Designing a minibinder for a Facklamia protein

The target is a Facklamia protein involved in ribonucleotide reduction.

Target sequence: MLAIVFISLTGQTRRFVEKLSADQQLEIDDRNCDVTMKQPFLLIVPTYQEIVRELVDDFLAVEGNLEKCRGIVGAGNLNFAQLFCFTAKDISRDYRIPLIHQIEFQGNETDVSYIKEVMRNG

Starting binder sequence: NPLFARALDIAARLYERSRVEPQKKRLKYRLYGMMVRAFPPDGEPREGQEEYREELEVLLPEVERALAR

The two are predicted to dock like this:
């Protein structure tokens, strides 16, 4: 079962992750982004703030973490139109990690069900 | 809002340019951050919001000049 690593700036991403009931989860910030993961994980990221990409870059630079990252989930705001989930799209492209899903704010029940299925299959 | 619409147009152009000019990534994220602060996702008024909108208005011409080369 995949672990969940996530960043939450306003609490919305954290609410989504809480619905997943993951056995292993890690919220990263500038104080703990140097943690080495021991198992494969999904990375769930919000979009708007420059700090998000910096934290992801630092986290994936820790030895072993990049190889264990099996997918990206983006959280965004549809009001931003073509900029929806831009950070997750950039990370996926730059690191060649699959972008497996995109949610608005804290997600809906369909989003939760889909990610739970991905977590079990990984 | 006319300011948000203008900012979105400029941000989209900066995104495309930053794909071929990596040195523009810092400016791109600077613009995204200002847009979110000036127009919070939930739409509720926030302390300092008007000041962020003023800063965004100053930033947009700077970005447009950078896009013009």
């Amino acid at each position: 079962m995949l672990a969940i690593v996530f960043i939450s700036l306003t609490g919305q991403t954290r609410r989504f992750v809480e619905k997943l009931s993951a056995d292993q989860q890690l919220e990263i910030d500038d104080r703990n982004c140097d943690v080495t993961m021991k198992q494969p994980f999904l990375l769930i990221v919000p979009t708007y703030q420059e700090i998000v990409r910096e934290l992801v870059d630092d986290f994936l630079a820790v030895e072993g973490n990049l190889e264990k990252c099996r997918g990206i989930v983006g959280a965004g705001n549809l009001n931003f139109a073509q900029l929806f989930c831009f950070t997750a799209k950039d990370i996926s492209r730059d690191y060649r990690i699959p972008l497996i899903h995109q949610i608005e704010f804290q997600g809906n029940e369909t989003d939760v069900s889909y990610i739970k299925e991905v977590m079990r299959n990984g | 809002n006319p300011l948000f619409a203008r900012a979105l147009d400029i941000a989209a152009r900066l995104y495309e340019r930053s794909r071929v000019e990596p040195q523009k990534k810092r400016l791109k994220y600077r613009l995204y951050g200002m847009m979110v602060r000036a127009f919070p996702p939930d739409g509720e008024p926030r302390e300092g919001q008007e000041e962020y909108r003023e800063e965004l208005e100053v930033l947009l011409p700077e970005v447009e000049r950078a896009l013009a080369r």

All structures here are computed, so every effect on binding is a prediction rather than a measurement.

1. Problem: The starting binder has no reliable placement on the target, so its contacts are unknown. What follows from Y15->W in helix 1, Y32->W in helix 2 and P41->I in a loop? Solution: These mutations are predicted to impair binding. The placement stays uncertain, leaving no contacts to explain why, and the start remains the working design.

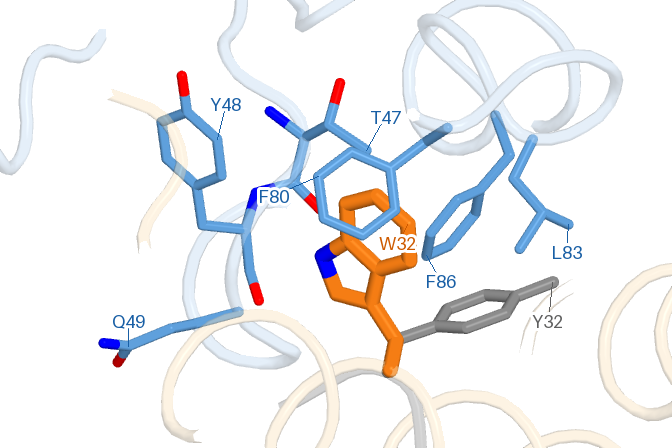
Binder Y32->W beside target T47, Y48, Q49, F80, L83 and F86, with the old side chain gray, the new one orange and target residues blue. The close-ups each come from a single predicted structure, whose polar contacts are dashed; a bond that most other predictions lack is treated as absent in the text.

2. Problem: Still without known contacts, how does the binder fare when Y32->W accompanies F4->Y in helix 1? Solution: The pair is expected to hurt and is dropped. Enlarging these aromatic residues yields no dependable pose.

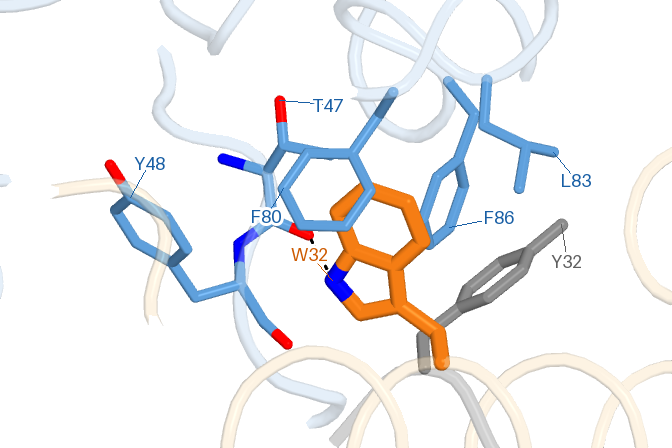
Binder Y32->W beside target T47, Y48, F80, L83 and F86.

3. Problem: What about the more polar Y32->H and V36->T, both in binder helix 2? Solution: This design is predicted to impair binding. Its position is also unresolved, so the cause is unclear.

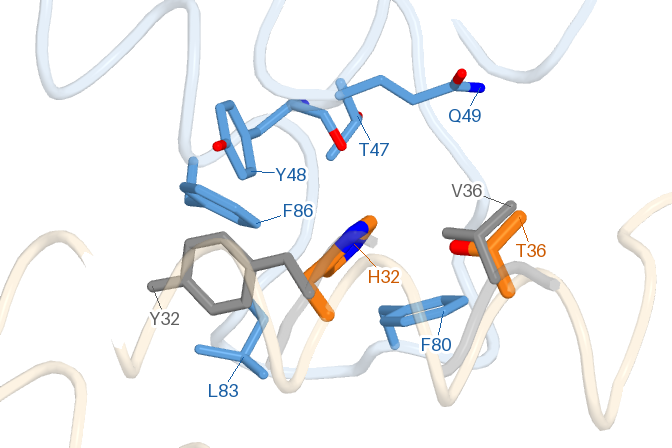
Binder Y32->H and V36->T beside target T47, Y48, Q49, F80, L83 and F86.

4. Problem: What does adding a ring to binder helix 1 through L8->F do? Solution: It is expected to hurt, again with no trustworthy contacts to interpret. The starting sequence stays.

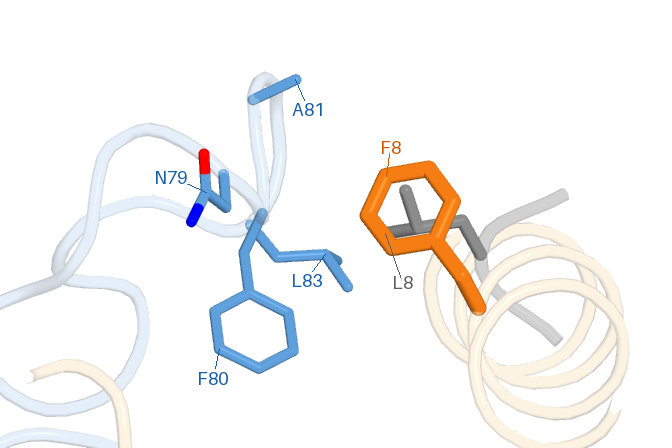
Binder L8->F beside target N79, F80, A81 and L83.

5. Problem: Y32->I replaces a ring in binder helix 2 with a branched aliphatic side chain. What happens? Solution: The modelled interface improves greatly, and this becomes the working design. The binder now settles into a defined position, with I32 against target Y48, F80 and F86. A compact hydrophobic residue probably fits this aromatic patch more readily than tyrosine.

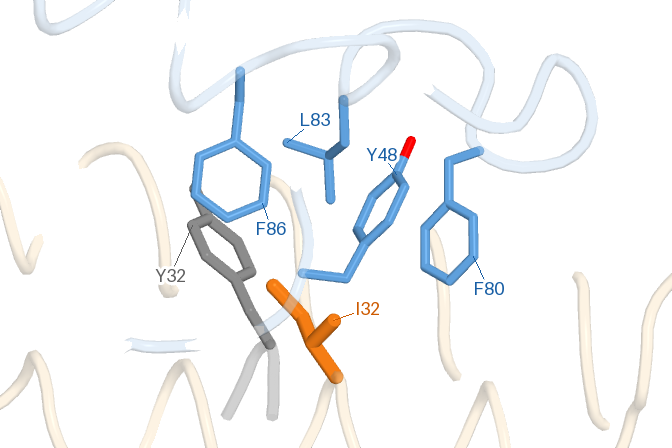
Binder Y32->I beside target Y48, F80, L83 and F86.

6. Problem: In binder helix 2, K25 has no lasting target contact, while I32 meets target Y48, F80 and F86. What do K25->R and I32->Y do? Solution: They are expected to hurt badly and are discarded. The defined pose disappears, probably because tyrosine returns: apart from R25, this is the starting binder.

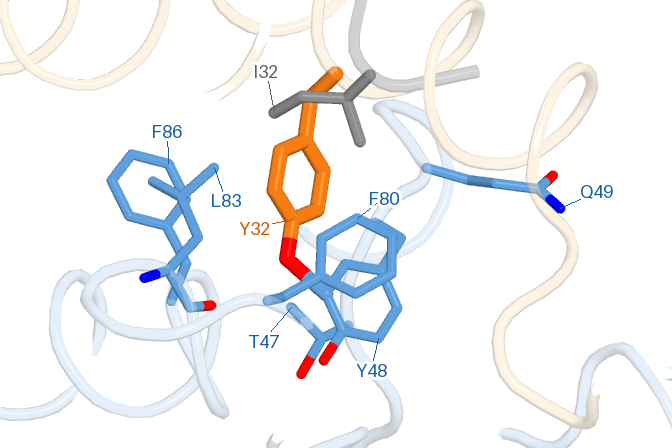
Binder I32->Y beside target T47, Y48, Q49, F80, L83 and F86.

7. Problem: Binder Y15 lies against target L83, F86 and D90 and hydrogen-bonds to D90. How does Y15->K fare? Solution: It is predicted to impair binding severely, so Y15 stays. No reliable pose remains, suggesting that a positive charge cannot replace the ring's packing and hydrogen bond in this design.

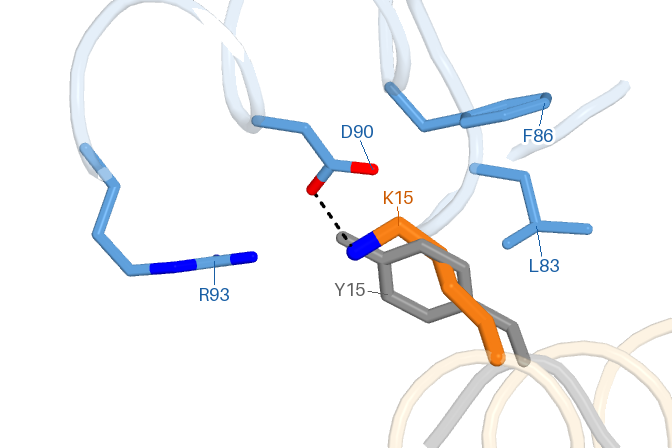
Binder Y15->K beside target L83, F86, D90 and R93.

8. Problem: Binder A12 in helix 1 touches target Q82, and Y29 in helix 2 meets target Y48, Q49, E50 and F86. What follows from A12->H with Y29->R? Solution: The modelled interface deteriorates sharply, and neither is kept. The binder's placement becomes uncertain. Losing the broad packing of Y29 is a plausible cause, though H12 may contribute.

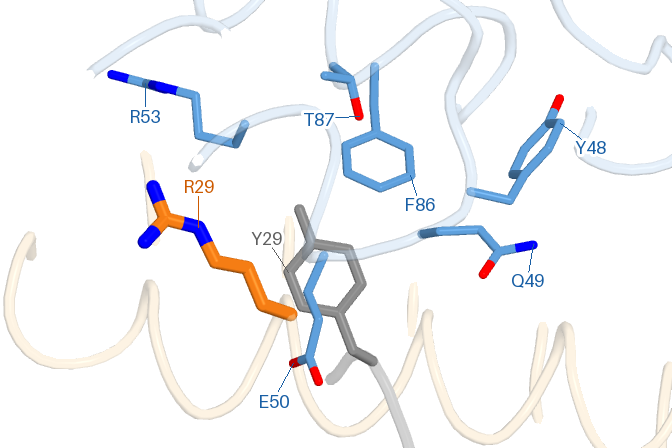
Binder Y29->R beside target Y48, Q49, E50, R53, F86 and T87.

9. Problem: Binder F4 rests on target N79, K28 in helix 2 grazes target F86, and loop residue D42 has no steady partner. What do F4->I, K28->E and D42->L do? Solution: Together they are expected to hurt greatly and are dropped. The pose is no longer dependable. Losing the F4 ring or placing an acid near a hydrophobic surface could be responsible.

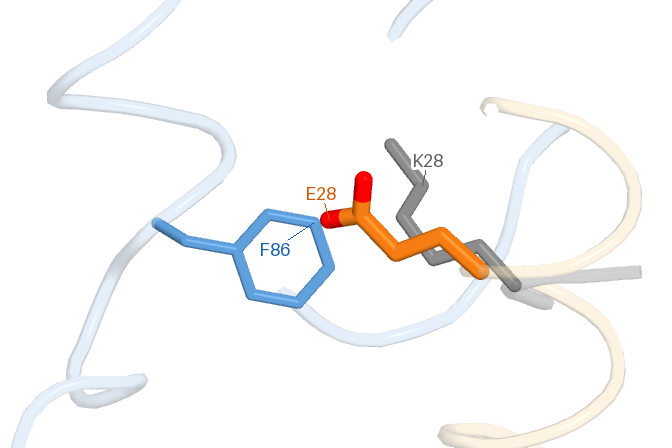
Binder K28->E beside target F86.

10. Problem: Binder A12 touches target Q82, K28 brushes target F86, and V36 meets target F80. What about A12->V, K28->F and V36->N? Solution: They are predicted to improve binding, and all join the working design. V12 reaches target Q82 and L83, F28 covers target L83 and F86, and N36 stays on target F80. Elsewhere, binder R19 forms salt bridges with target D90 and D94, K25 meets target E50, and I32 leaves target F86. Better hydrophobic coverage of L83 may explain the gain, though no mutation is isolated.

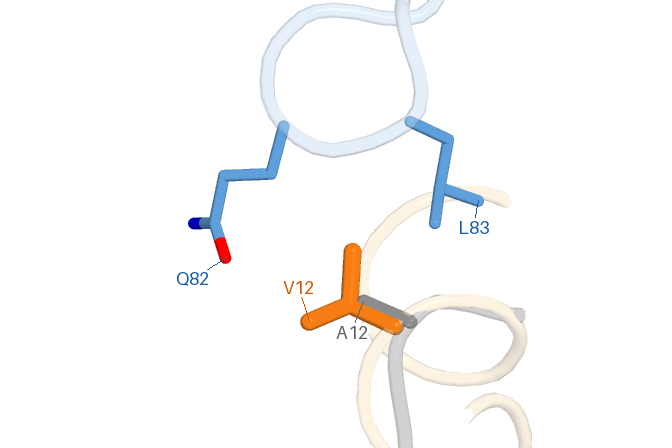
Binder A12->V beside target Q82 and L83.

11. Problem: Neither binder G33 in helix 2 nor D42 contacts the target consistently. What do G33->D and D42->P bring? Solution: The modelled interface improves, and both are carried forward. D33 still has no steady partner, but P42 rests on target F105, and binder E44 now lies against target T10. Proline may stiffen the loop while adding nonpolar contact, although replacing glycine could also steady the helix.

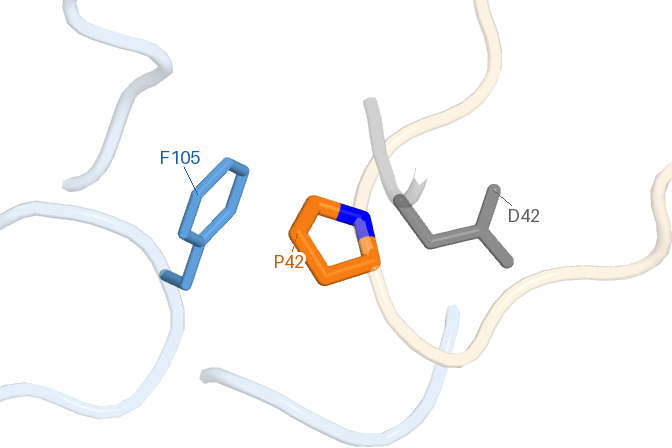
Binder D42->P beside target F105.

12. Problem: Binder F4 now meets target N79 and F80, I32 meets target Y48 and F80, and M34 in helix 2 has no regular partner. How do F4->R, I32->Y and M34->L fare? Solution: They are predicted to impair binding strongly and are discarded. R4 only skims target N79, L34 gains nothing, and binder K25 loses its packing and salt bridge with target E50. Since Y32 adds target T47 and F86, the missing F4 ring is a likely but unproven cause.

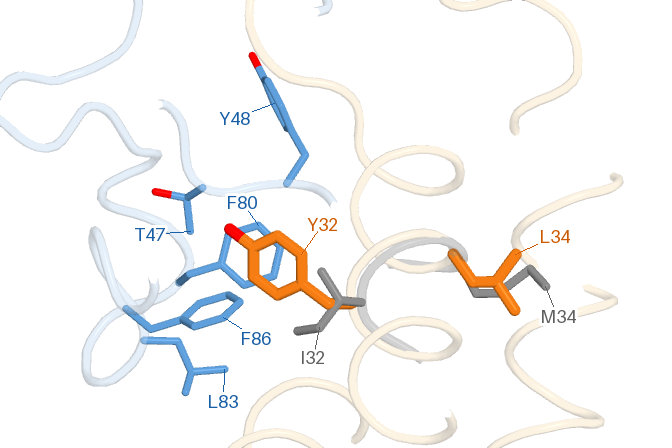
Binder I32->Y and M34->L with target T47, Y48, F80, L83 and F86.

13. Problem: Binder I32 sits on target Y48 and F80, and loop residue E44 hydrogen-bonds to target T10. What follows from I32->Y with E44->A? Solution: Predicted binding hardly changes, so the working design stands. Y32 adds target T47 and F86, hydrogen-bonding to the T47 backbone, while A44 loses T10. Binder R26 replaces K25 in the salt bridge with target E50. Gains may offset losses, and tyrosine seems tolerable in this setting.

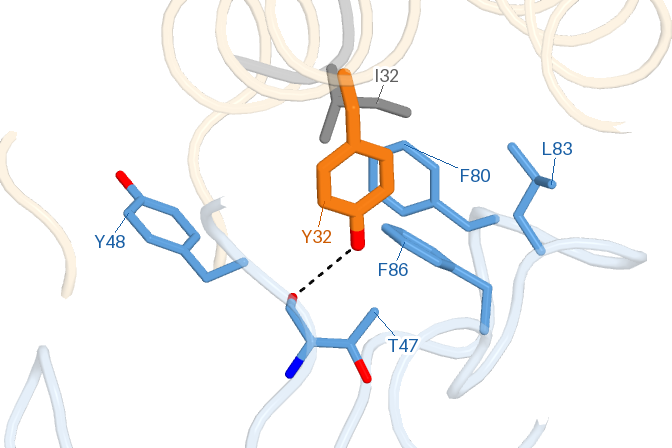
Binder I32->Y beside target T47, Y48, F80, L83 and F86.

14. Problem: Binder N36, like I32, touches target F80. What if I32->Y comes with N36->A? Solution: The modelled interface is about as good as before, and neither is adopted. Y32 spreads across target T47, Y48, F80, L83 and F86, while A36 meets target Y48. Broader contact apparently need not mean a better fit.

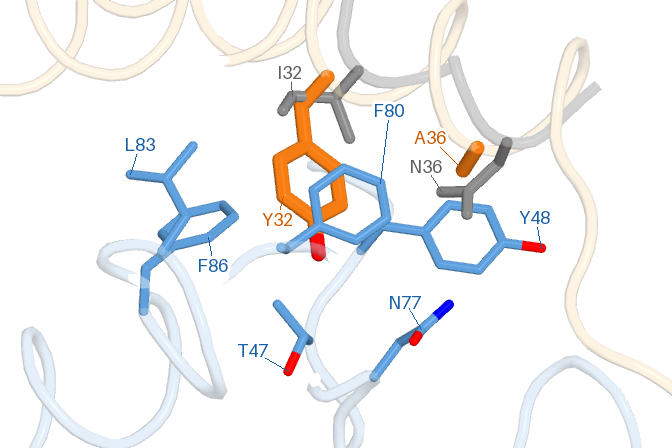
Binder I32->Y and N36->A beside target T47, Y48, N77, F80, L83 and F86.

15. Problem: Binder F4 contacts target N79 and F80, F28 covers target L83 and F86, and Y29 meets target Q49, E50 and F86. What do F4->A, F28->W and Y29->H do? Solution: The modelled interface deteriorates markedly, and all are dropped. W28 keeps the same partners, but A4 loses contact and H29 retains only target E50. Reduced aromatic packing at binder positions 4 and 29 probably matters, though their shares cannot be separated.

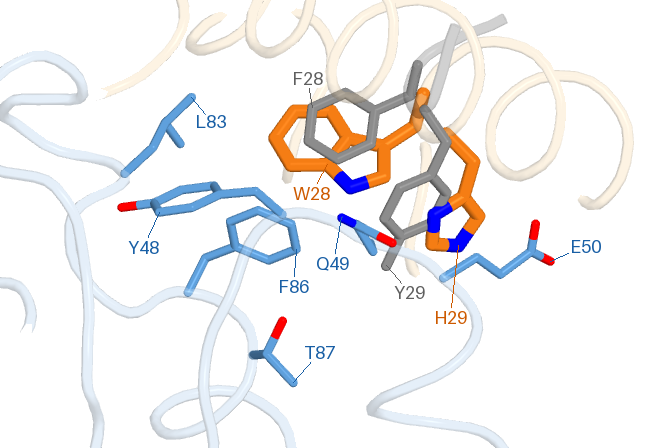
Binder Y29->H and F28->W beside target Y48, Q49, E50, L83, F86 and T87.

16. Problem: Binder Y15 still engages target L83, F86 and D90, and E44 bonds to target T10. How does Y15->K fare with E44->A? Solution: The pair is expected neither to help nor to hurt, and the working design stays. K15 touches target F86 and forms a salt bridge with D90, while A44 meets target F105. The interface may now have enough support elsewhere to accommodate lysine, unlike in design 7.

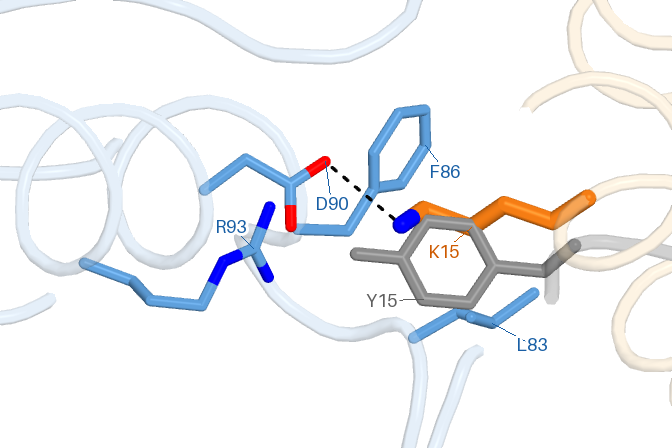
Binder Y15->K beside target L83, F86, D90 and R93.

17. Problem: Binder F28 lies on target L83 and F86, and I32 on target Y48 and F80. What comes of shrinking both through F28->L and I32->V? Solution: This is expected to help, and both enter the working design. L28 keeps target F86, and V32 reaches target Y48, F80 and F86. Binder K25 shifts its salt bridge from target E50 to D90, while binder R26 pairs with E50. Smaller hydrophobic residues may let helix 2 seat more comfortably.

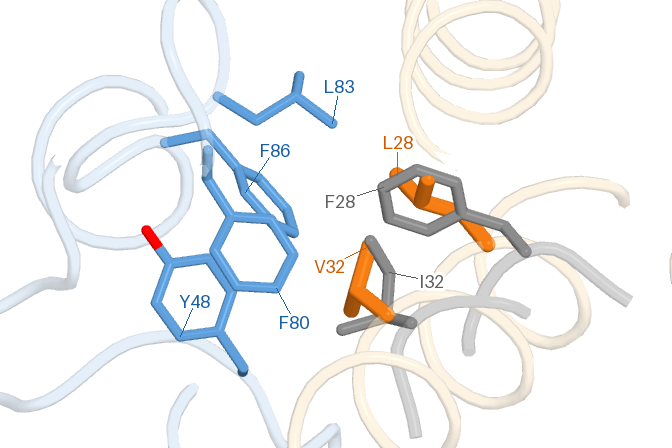
Binder I32->V and F28->L beside target Y48, F80, L83 and F86.

18. Problem: Binder N36 touches target F80, and P41 rests on target F105. What about N36->H with P41->D? Solution: Predicted binding is essentially unchanged, and neither is kept. H36 meets target Y48 instead, while D41 retains F105 and hydrogen-bonds to target N77. That bond may merely repay the cost of shielding a charge from water.

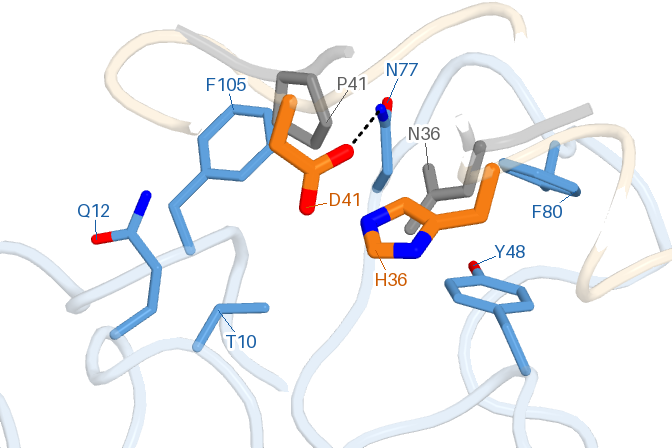
Binder P41->D and N36->H beside target T10, Q12, Y48, N77, F80 and F105.

19. Problem: Binder K25 forms a salt bridge with target D90, and P42 lies against target F105. What do K25->N and P42->V do? Solution: They are predicted to impair binding and are discarded. Neither new residue holds a steady contact, so the lost charge pair, the lost loop packing or both probably explain the decline.

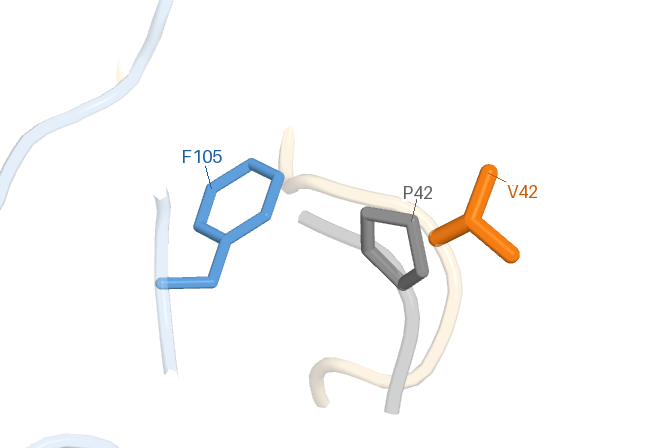
Binder P42->V beside target F105.

The best overall is design 17, which differs from the start by A12->V, K28->L, Y32->V, G33->D, V36->N and D42->P. Together these are predicted to improve binding greatly, and the interface is modelled with confidence.

Final binder sequence: NPLFARALDIAVRLYERSRVEPQKKRLLYRLVDMMNRAFPPPGEPREGQEEYREELEVLLPEVERALAR

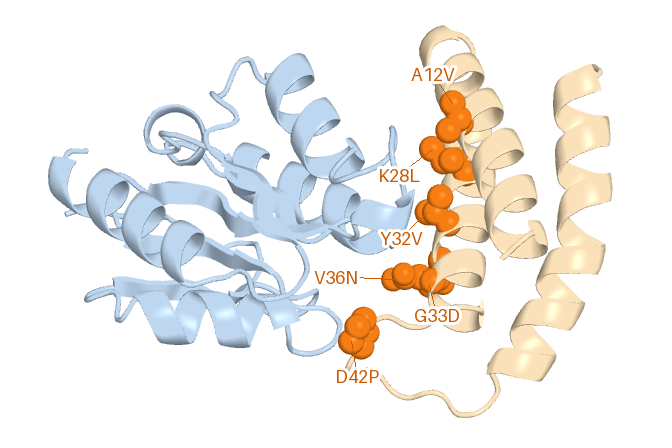
The whole final complex, with the target pale blue, the binder pale orange and side chains that differ from the start as orange spheres.

The predictions favor a binder that covers target Y48, F80, L83 and F86 with compact hydrophobic side chains. Binder position 32 offers the clearest evidence: isoleucine alone establishes a defined pose, and valine does well alongside L28. Binder L8, V12 and M35 extend this surface. Around it, the predictions favor rings: F4 against target N79 and F80, Y15 hydrogen-bonded to target D90, and Y29 spanning target Y48, Q49, E50 and F86 while hydrogen-bonding to T87.

At the edges, the favored design pairs positive K25 and R26 with target D90 and E50, rests P41 and P42 on target F105, and bonds E44 to target T10. Binder R19 ends up near the like charge of target R93, without its earlier salt bridges. Binder positions 36, 41 and 44 appear more forgiving.

The predictions argue against removing the binder's F4 or Y29, or K25 and P42 together, although that evidence comes from combined mutations. They also advise caution with tyrosine at 32 and lysine at 15, which are costly in the earlier designs and at best tolerated once other contacts are in place.